# An antibody Fv against a helical surface of a type 11 methyltransferase

A helical surface that mixes exposed hydrocarbon with polar groups poses two linked problems. A binder has to fit the nonpolar side chains closely enough to exclude water, yet avoid burying hydroxyls, amides and backbone carbonyls without partners. The site considered here, on a type 11 methyltransferase from Bacteroidota, is such a surface.

Target sequence, possibly one domain of the protein: MKTVKIFKTNVRNYKDVANIVTSLLIIYPSYKINFDLADGDNILRIEANQCEIDTDQIMQYMVSIGYSCEGIE

Starting Fv: VH: QVQLVQSGAEVKKPGASVKVSCKASGYTSPFLLINWVRQATGQGLEWMGWIVTLNGRTGYAQKFQGRVTMTRNTSISTAYMELSSLRSEDTAVYYCARGKTPDTKFRFDYWGQGTTVTVSS VL: QSVLTQPPSVSAAPGQKVTISCSGSSSNIGSYDVSWYQQLPGTAPKLLIYDNNKRPSGIPDRFSGSKSGTSATLGITGLQTGDEADYYCGTSDSSNIFGSVFGGGTKLTVL

Backbone model:
């Protein structure tokens, strides 16, 4: 059904969030993507309906644009 | 260092198709958009479209919808642009270009050397 | 023609400065960052300015960029004969998903 993956990042501001979300939606148009920067962990949340989330690709993407990204359970 | 090396010049007749290749070397990312831009002699730059190397998604300029097809072969780090139903006004130098990062910002840090396509009867 | 409007040509003497304008709309320059490209005769374009006013490594600081509203400007000081080239502005356009638009280009002549 729905799959959810959560990542801790070092993304610090919502201008960068907007750029990242837009770019990820080009690559993965079916994902629902949200950031929460209010908690010092700077959380990236990805939800997919009826498909898998490739967490290794998500982490590789974030590193390729200059951010840390670590999956959390 | 990143390099984009394109296929050689082509001479085509009207109505034919041309397929130009763009091979990336050096550090590359599977998430980057490879853009195609053309330039007729003495004219400006004209954006044609992009392809995401990871999954092959494309976005084409409206002017080229129905005539352009962009593909890639990830195992050899090569993108392709095919333009069909060629006309004399398609005579141009065709460039591939990409940014340093896969974000949404418009910047083309790396350009291929260009491929001259001549369409003449 | 071009979505972004540039003057067709500009000229100045060595050592002087020149500016090149790029006019767009709210759907492009008004919403997205601008880049500038230098194209020397017979060569591929080269990135000169990105994110409105930033220089890639290797671009001297006599090249500058700015953006205000729906317009952008490239500034070149201390003109050299090697600066003689075509200059293009470029940006995204909200009417195309990640679509790009370029200005018509400006030929800089150094006299």
């Amino acid at each position: 059904m729905k799959t959810v993956k959560i990542f801790k990042t070092n993304v610090r501001n919502y201008k960068d969030v907007a750029n990242i979300v837009t770019s990820l939606l080009i690559i993965y148009p079916s994902y629902k993507i949200n950031f929460d920067l209010a908690d010092g962990d700077n959380i990236l949340r990805i939800e997919a309906n009826q498909c898998e989330i490739d967490t290794d690709q998500i982490m590789q993407y974030m590193v390729s644009i200059g951010y840390s990204c670590e999956g959390i359970e | 260092q990143v390099q984009l090396v394109q296929s050689g010049a082509e001479v085509k007749k009207p109505g034919a198709s041309v397929k130009v290749s763009c091979k990336a070397s050096g550090y590359t990312s599977p998430f980057l958009l490879i853009n195609w831009v053309r330039q007729a002699t003495g004219q400006g730059l004209e954006w044609m479209g992009w392809i995401v190397t990871l999954n092959g998604r494309t976005g084409y300029a409206q002017k080229f919808q129905g005539r352009v097809t962009m593909t890639r072969n990830t195992s050899i780090s090569t993108a392709y642009m095919e333009l069909s139903s060629l006309r004399s006004e398609d005579t141009a130098v065709y460039y591939c270009a990409r940014g340093k990062t896969p974000d949404t910002k418009f910047r083309f840090d790396y350009w291929g050397q260009g491929t001259t396509v001549t369409v003449s009867s | 023609q071009s979505v972004l409007t540039q003057p067709p040509s500009v000229s100045a003497a060595p050592g002087q400065k020149v500016t090149i304008s790029c006019s767009g709309s709210s759907s492009n320059i008004g919403s997205y960052d601008v880049s500038w490209y230098q194209q020397l005769p017979g060569t591929a374009p080269k990135l000169l300015i990105y994110d409105n006013n930033k220089r890639p490594s290797g671009i001297p600081d006599r090249f500058s960029g700015s953006k205000s509203g729906t317009s952008a400007t490239l500034g070149i000081t201390g003109l050299q004969t090697g600066d003689e080239a075509d200059y293009y502005c470029g940006t995204s356009d909200s009417s195309n998903i990640f679509g790009s638009v370029f200005g018509g280009g400006t030929k800089l002549t150094v006299l």

All structures and effects described here are unverified predictions from a structural model, not measurements. Numbering is sequential along each chain and follows no antibody scheme. Binder residues are marked VH or VL, and each step edits the running best, initially the starting Fv.

## The central patch and its VH contacts

Step 1 combines VH R57L, VH T104N and VL F98E. VH R57 hydrogen-bonds to the backbone of target I26 and lies against target P29. VH T104 rests on target T22 and S23, bonding to the serine through its own backbone, and VL F98 covers target T22 and I26. The variant shows greatly reduced predicted binding and is discarded. It has no reliable placement on the target. Lost packing and a carboxylate beside target I26 are plausible causes, but the edits are not separated.

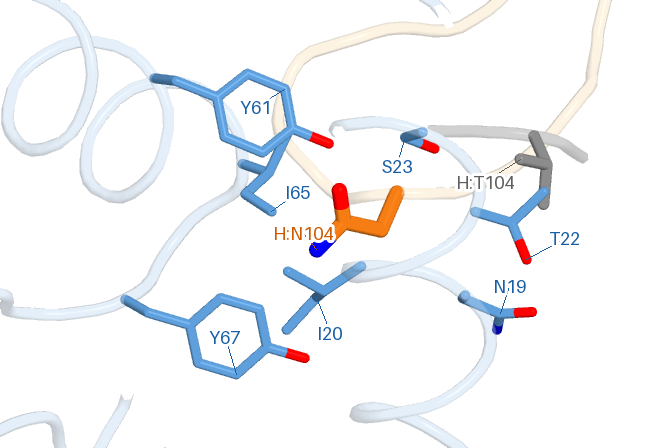
VH T104N, overlaid on the earlier pose, with the old side chain gray, the new one orange and target residues including T22 and S23 blue. In every panel, a dashed line is a polar contact in that particular model; some don't hold up in repeat predictions, and the text doesn't count them.

Step 2 makes VH F31S, VH L54D and VL I97L. VH F31 sits among target I27, Q57, Q60 and Y61, VH L54 meets target Q57, and VL I97 grazes target I26. The set is expected to weaken the complex severely and is dropped. No dependable pose emerges. Exchanging two nonpolar VH contacts for polar groups probably uncovers much of this patch.

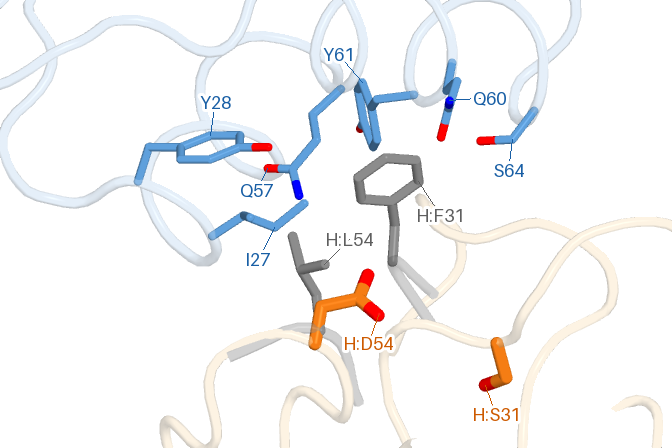
VH F31S and L54D, overlaid on the earlier pose, near target I27, Q57, Q60 and Y61.

Step 3 is VH T104L, replacing the threonine that lies on target T22 and S23. With leucine in place, predicted binding falls, so threonine stays. The new contacts are uncertain, but a longer side chain without a hydroxyl may fit poorly against these small polar residues.

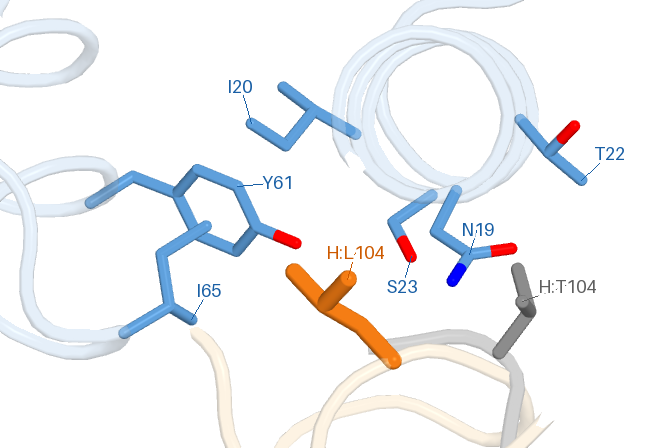
VH T104L beside target N19, T22 and S23.

Step 4 introduces VH F31H, D103Y and T104Y. The phenylalanine spans target I27, Q57, Q60 and Y61, the aspartate brushes target S23, Y61 and I65, and the threonine contacts target T22 and S23. The combination reads as a large loss for modelled binding and is not kept. Its bound geometry is unresolved. Two tyrosines could crowd CDR-H3, while histidine offers a smaller, more polar ring than phenylalanine.

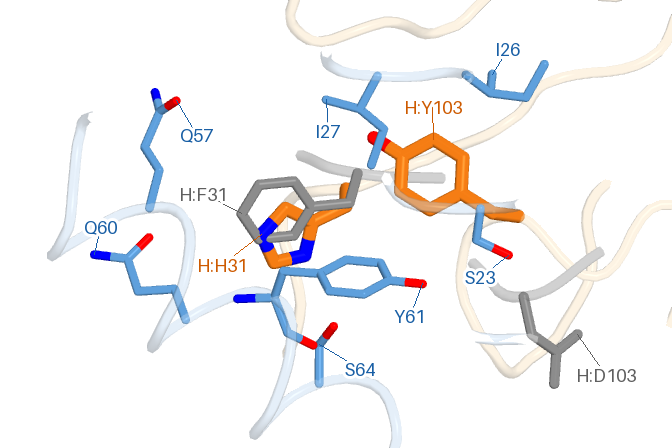
VH F31H and D103Y, overlaid on the earlier pose, with target S23, I27, Q57 and Y61.

Step 5, VH P102N, changes a proline seated on target Y61 and I65. Predicted affinity is diminished versus the running best, which stands. The variant cannot be positioned with confidence. Proline supplies a compact nonpolar ring and restricts the loop backbone, and asparagine probably gives up both benefits.

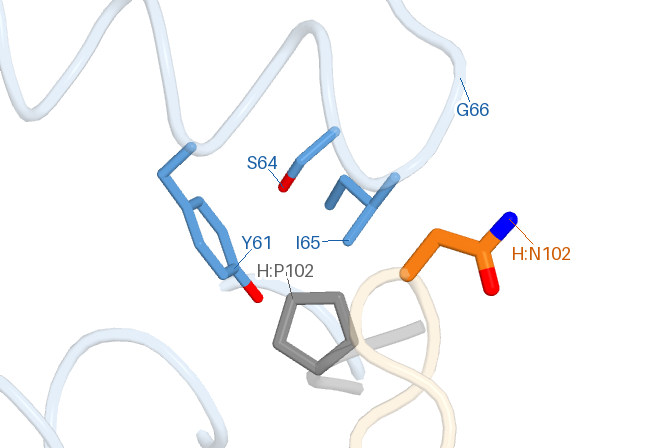
VH P102N, overlaid on the earlier pose, beside target Y61, S64 and I65.

Step 6 is VH F31P alone, at the ring that contacts target I27, Q57, Q60 and Y61. The variant shows reduced computed binding and is set aside. No trustworthy contacts can be assigned. Proline likely lacks the reach to span these residues and may also bend CDR-H1.

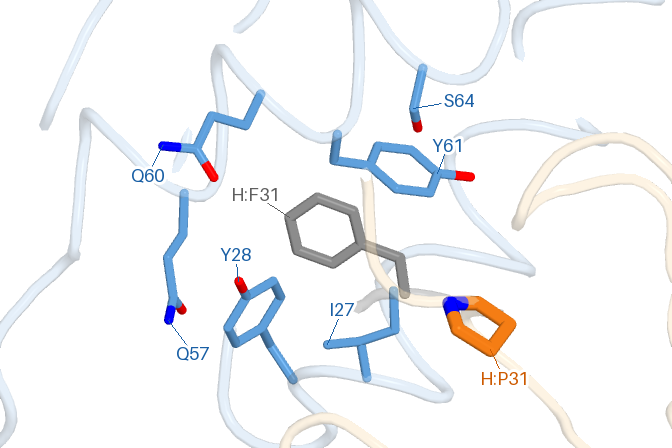
VH F31P, overlaid on the earlier pose, facing target I27, Q57, Q60 and Y61.

Step 7 joins VH F31L, W50Y and D103S. The phenylalanine covers the patch around target I27 and Y61, the tryptophan lies on target I26, and the aspartate skims target S23, Y61 and I65. These edits are expected to weaken the complex greatly, and none is retained. The pose is indeterminate. Shrinking two aromatic side chains together may leave gaps over target I26 and I27, although no single edit can be blamed.

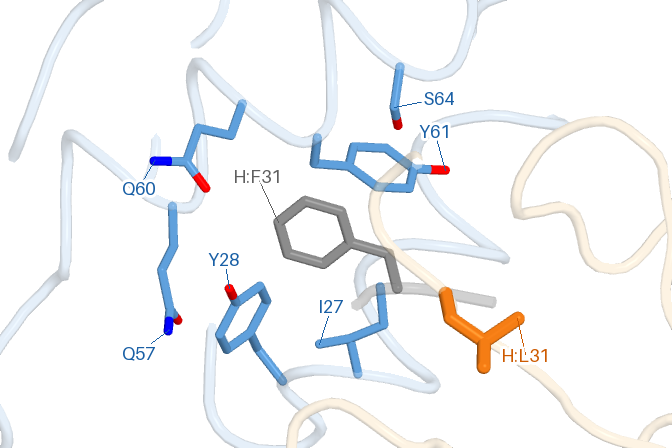
VH F31L, overlaid on the earlier pose, near target I27, Q57, Q60 and Y61.

Step 8 takes VH T104N by itself, at the contact with target T22 and S23. With asparagine in place, modelled binding falls, and the starting Fv remains the running best. Placement is again unreliable. Since both leucine and asparagine do worse, threonine's compact, branched shape may matter more than polarity. The larger loss in step 1 suggests that VH R57L, VL F98E or both carry a further cost.

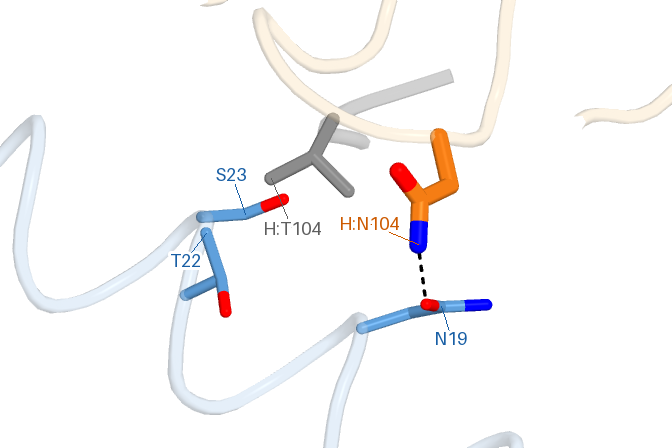
VH T104N with target N19, T22 and S23.

## The CDR-H1 and CDR-H3 flanks

Step 9 makes VH S29N, VH T101S and VL N96S. VH T101 lightly touches target S64 and I65, and the other two have no persistent contact. The set amounts to a gain for predicted binding and becomes the running best. VH N29 now just reaches target S64, VH S101 grazes only target I65, and VL S96 stays clear. Elsewhere, VH V52 settles onto target I27, while the backbone bond from VH T104 to target S23 disappears. A small reseating of the loops may account for the gain, which cannot be assigned to one edit.

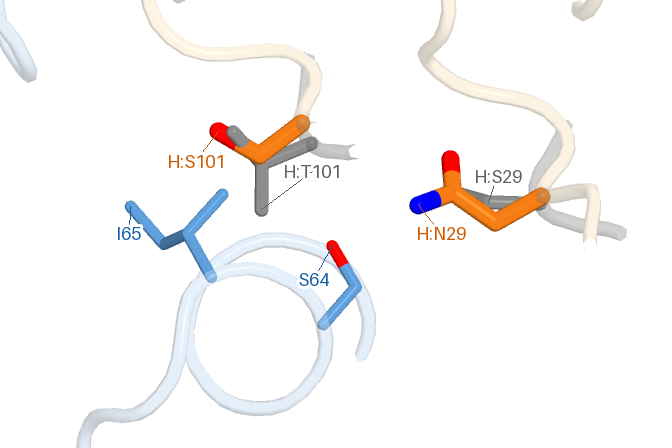
VH T101S and S29N beside target S64 and I65.

Step 10, VH R107E, reverses the charge of a CDR-H3 residue that does not engage the target. Computed affinity is roughly retained from the running best, and the edit is not adopted. Glutamate makes no lasting contact either, which probably explains why the charge matters little.

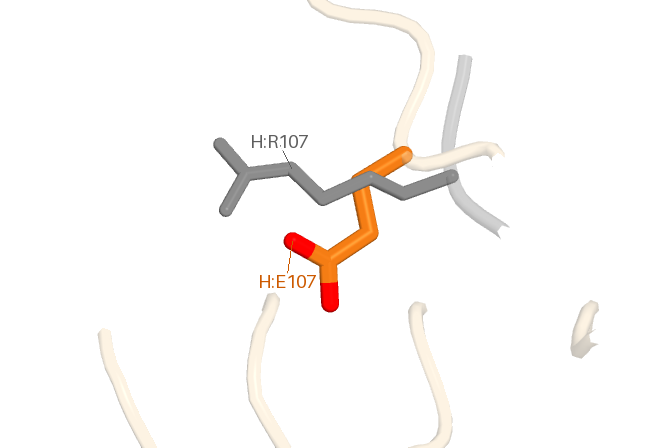
VH R107E, with no target residue near enough to draw.

Step 11 combines VH F31S, N55R and D103K. The phenylalanine occupies its patch around target Y61, the asparagine hydrogen-bonds to the backbone of target I27, and the aspartate now rests against target I65. The variant shows sharply reduced predicted binding and is rejected. It adopts no credible pose. Removing the ring while placing two long cations at close contacts plausibly disrupts both packing and hydrogen bonding.

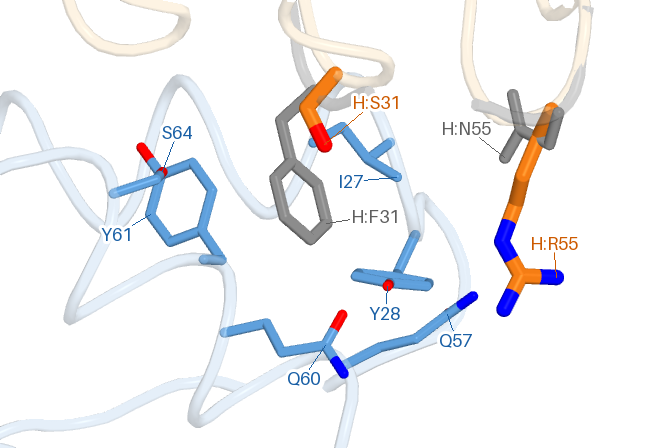
VH F31S and N55R, overlaid on the earlier pose, near target I27, Y28, Q57 and Y61.

## CDR-L3 and CDR-H3 along the target N19 helix

Step 12 is VL S92K, at a serine with no stable target contact. The edit is expected to weaken the complex and is not carried forward. Lysine only brushes target N19, and VH V52 loses its packing on target I27. The long side chain may shift how the Fv sits, trading a nonpolar contact for a marginal one.

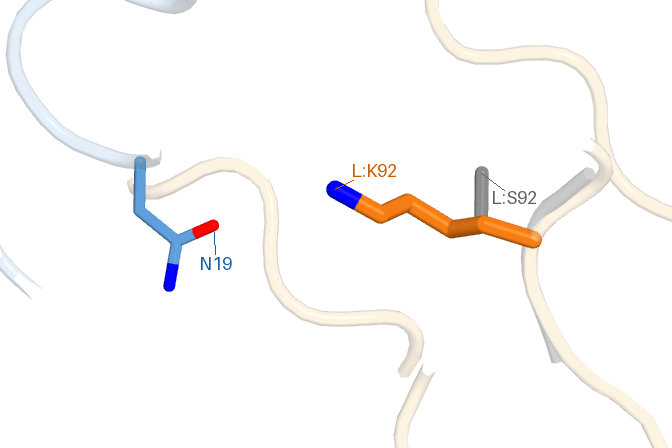
VL S92K near target N19, with the old binder overlaid on the new pose.

Step 13, VL I97T, alters an isoleucine that has no consistent target contact in the running best. With threonine in place, predicted binding rises greatly, and this variant becomes the running best. The threonine also stays off the target, but VH K105 gains a hydrogen bond to target S23 and packing on target S23 and I26. The effect therefore appears indirect: a smaller, more polar residue in CDR-L3 may let the neighbouring CDR-H3 settle against the helix.

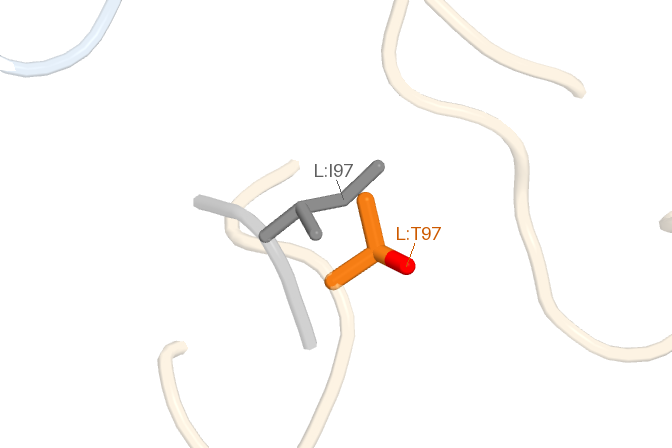
VL I97T, with no target residue within drawing range.

Step 14 applies VL S92K in this new background, where the serine still lies off the target. The edit registers as a large loss for computed binding, and serine is kept. This time the complex has no well-defined arrangement. As in step 12, lysine's bulk or charge may disturb the loops that present the binding surface.

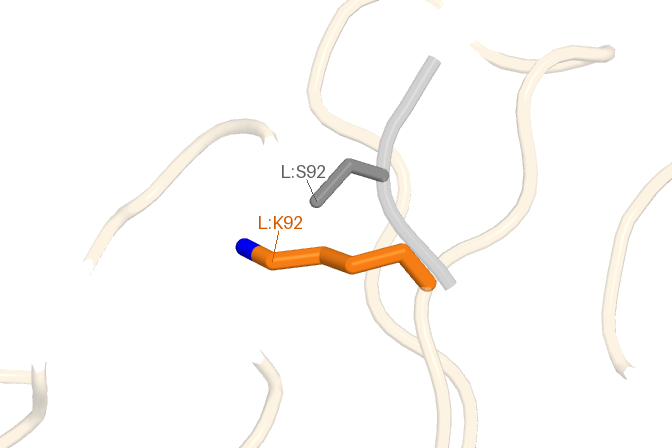
VL S92K, with no target residue close enough to show.

Step 15 is VH K105P. The lysine hydrogen-bonds to target N19 and S23 and lies along target T22, S23 and I26. Predicted affinity improves over the running best, and the proline is carried forward. It makes only glancing contact with target S23 and I26, so the contacts do not explain the gain. Proline may hold CDR-H3 in a suitable shape, or spare the cost of immobilising and partly desolvating a lysine.

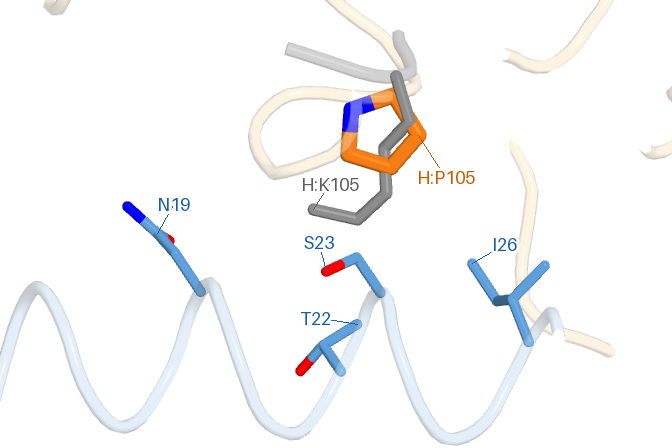
VH K105P against target N19, T22, S23 and I26.

Step 16 groups VL N53D, S92K and S100G, all at positions without sustained target contact. The variant shows reduced modelled binding and is dropped. VL K92 now lies against target T22, while the other two remain out of contact. The lysine is a reasonable suspect given steps 12 and 14, although it is not isolated here.

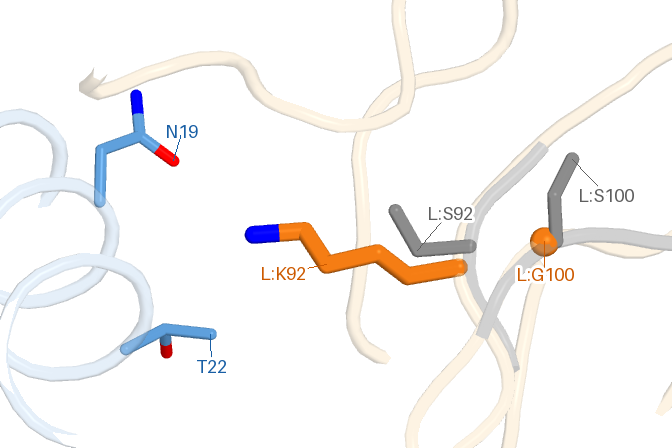
VL S92K and S100G with target N19 and T22.

## The CDR-H3 base and the target I26–I27 ridge

Step 17 returns to VH R107E, with the arginine still away from the target. The edit is essentially neutral for predicted binding, and the running best is unchanged. Glutamate finds no target partner, and a hydrogen bond that VH N29 now makes to target S64 is lost. That bond may contribute little, or its loss may be offset elsewhere.

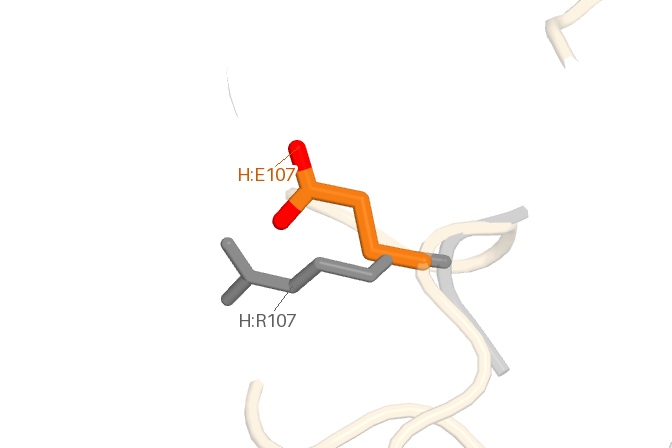
VH R107E, with no target residue near enough to appear.

Step 18 makes VH F31L, VH V52I and VL F98I. VH F31 contacts target I27, Q57, Q60 and Y61, VH V52 meets target I27, and VL F98 covers target T22 and I26. Computed affinity is greatly diminished versus the running best, and the edits are discarded. VH L31 keeps target I27 and Y61 but misses both glutamines, VH I52 adds target I26, and VL I98 keeps the same partners. VH P102 gains a backbone hydrogen bond to target S23, and VH P105 closes onto target I26. However, VH N55 and R57 both lose their bonds to the target backbone. The aliphatic replacements probably reseat the Fv in a way that the added contacts cannot repay, though their separate shares are unknown.

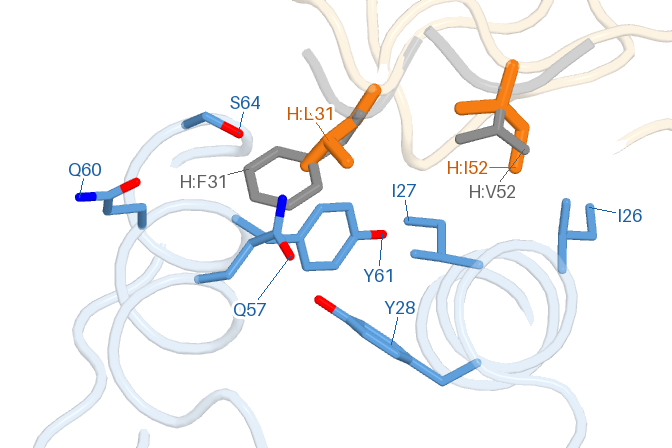
VH F31L and V52I with target I26, I27, Q57, Q60 and Y61.

## The assembled interface

The overall best design is the variant from step 15, carrying VH S29N, T101S and K105P with VL N96S and I97T. Its predicted binding is far better than that of the starting Fv, and its interface is modelled with confidence.

Final Fv: VH: QVQLVQSGAEVKKPGASVKVSCKASGYTNPFLLINWVRQATGQGLEWMGWIVTLNGRTGYAQKFQGRVTMTRNTSISTAYMELSSLRSEDTAVYYCARGKSPDTPFRFDYWGQGTTVTVSS VL: QSVLTQPPSVSAAPGQKVTISCSGSSSNIGSYDVSWYQQLPGTAPKLLIYDNNKRPSGIPDRFSGSKSGTSATLGITGLQTGDEADYYCGTSDSSSTFGSVFGGGTKLTVL

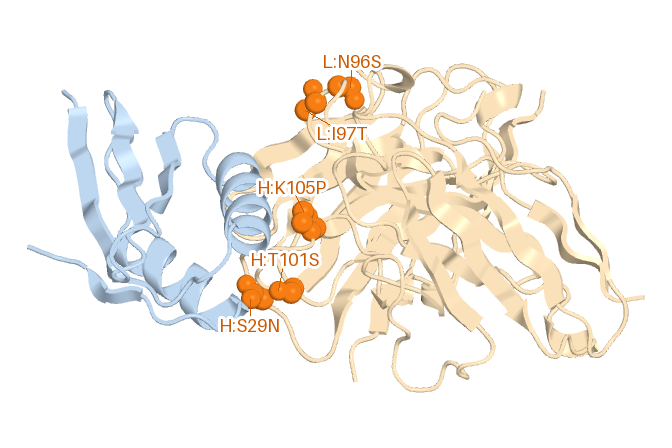
The whole final complex, with the target pale blue, the binder pale orange and side chains that differ from the start as orange spheres.

The predictions favor broad nonpolar cover of the target's exposed isoleucines and tyrosine. VH L33, W50 and F106 join VL F98 around target I26, and VH V52 meets target I27. The phenyl ring of VH F31 bridges target I27, Q57, Q60 and Y61, with VH L54 also on target Q57, while the compact VH P102 covers target Y61 and I65. Every variant lacking VH F31 fares worse, although only proline is tested there alone.

Beside this core, the favored designs keep hydrogen-bond donors at VH N55 and R57 for the backbone of target I27 and I26. At the edge, VH D103 lies against target N19 and I65, VH N29 makes a possibly dispensable bond to target S64, and VL D33 forms a salt bridge with target K15 whose value is untested.

Loop support also appears to count, since the predictions prefer threonine at VL 97 and proline at VH 105 despite little or no direct contact. They disfavor lysine at VL 92, larger replacements for VH T104, asparagine at VH 102, and combinations that shrink the aromatic contacts or make them polar. Overall, they favor keeping the aromatic cover and the bonds to the target backbone intact, with compact residues in the loops that position them.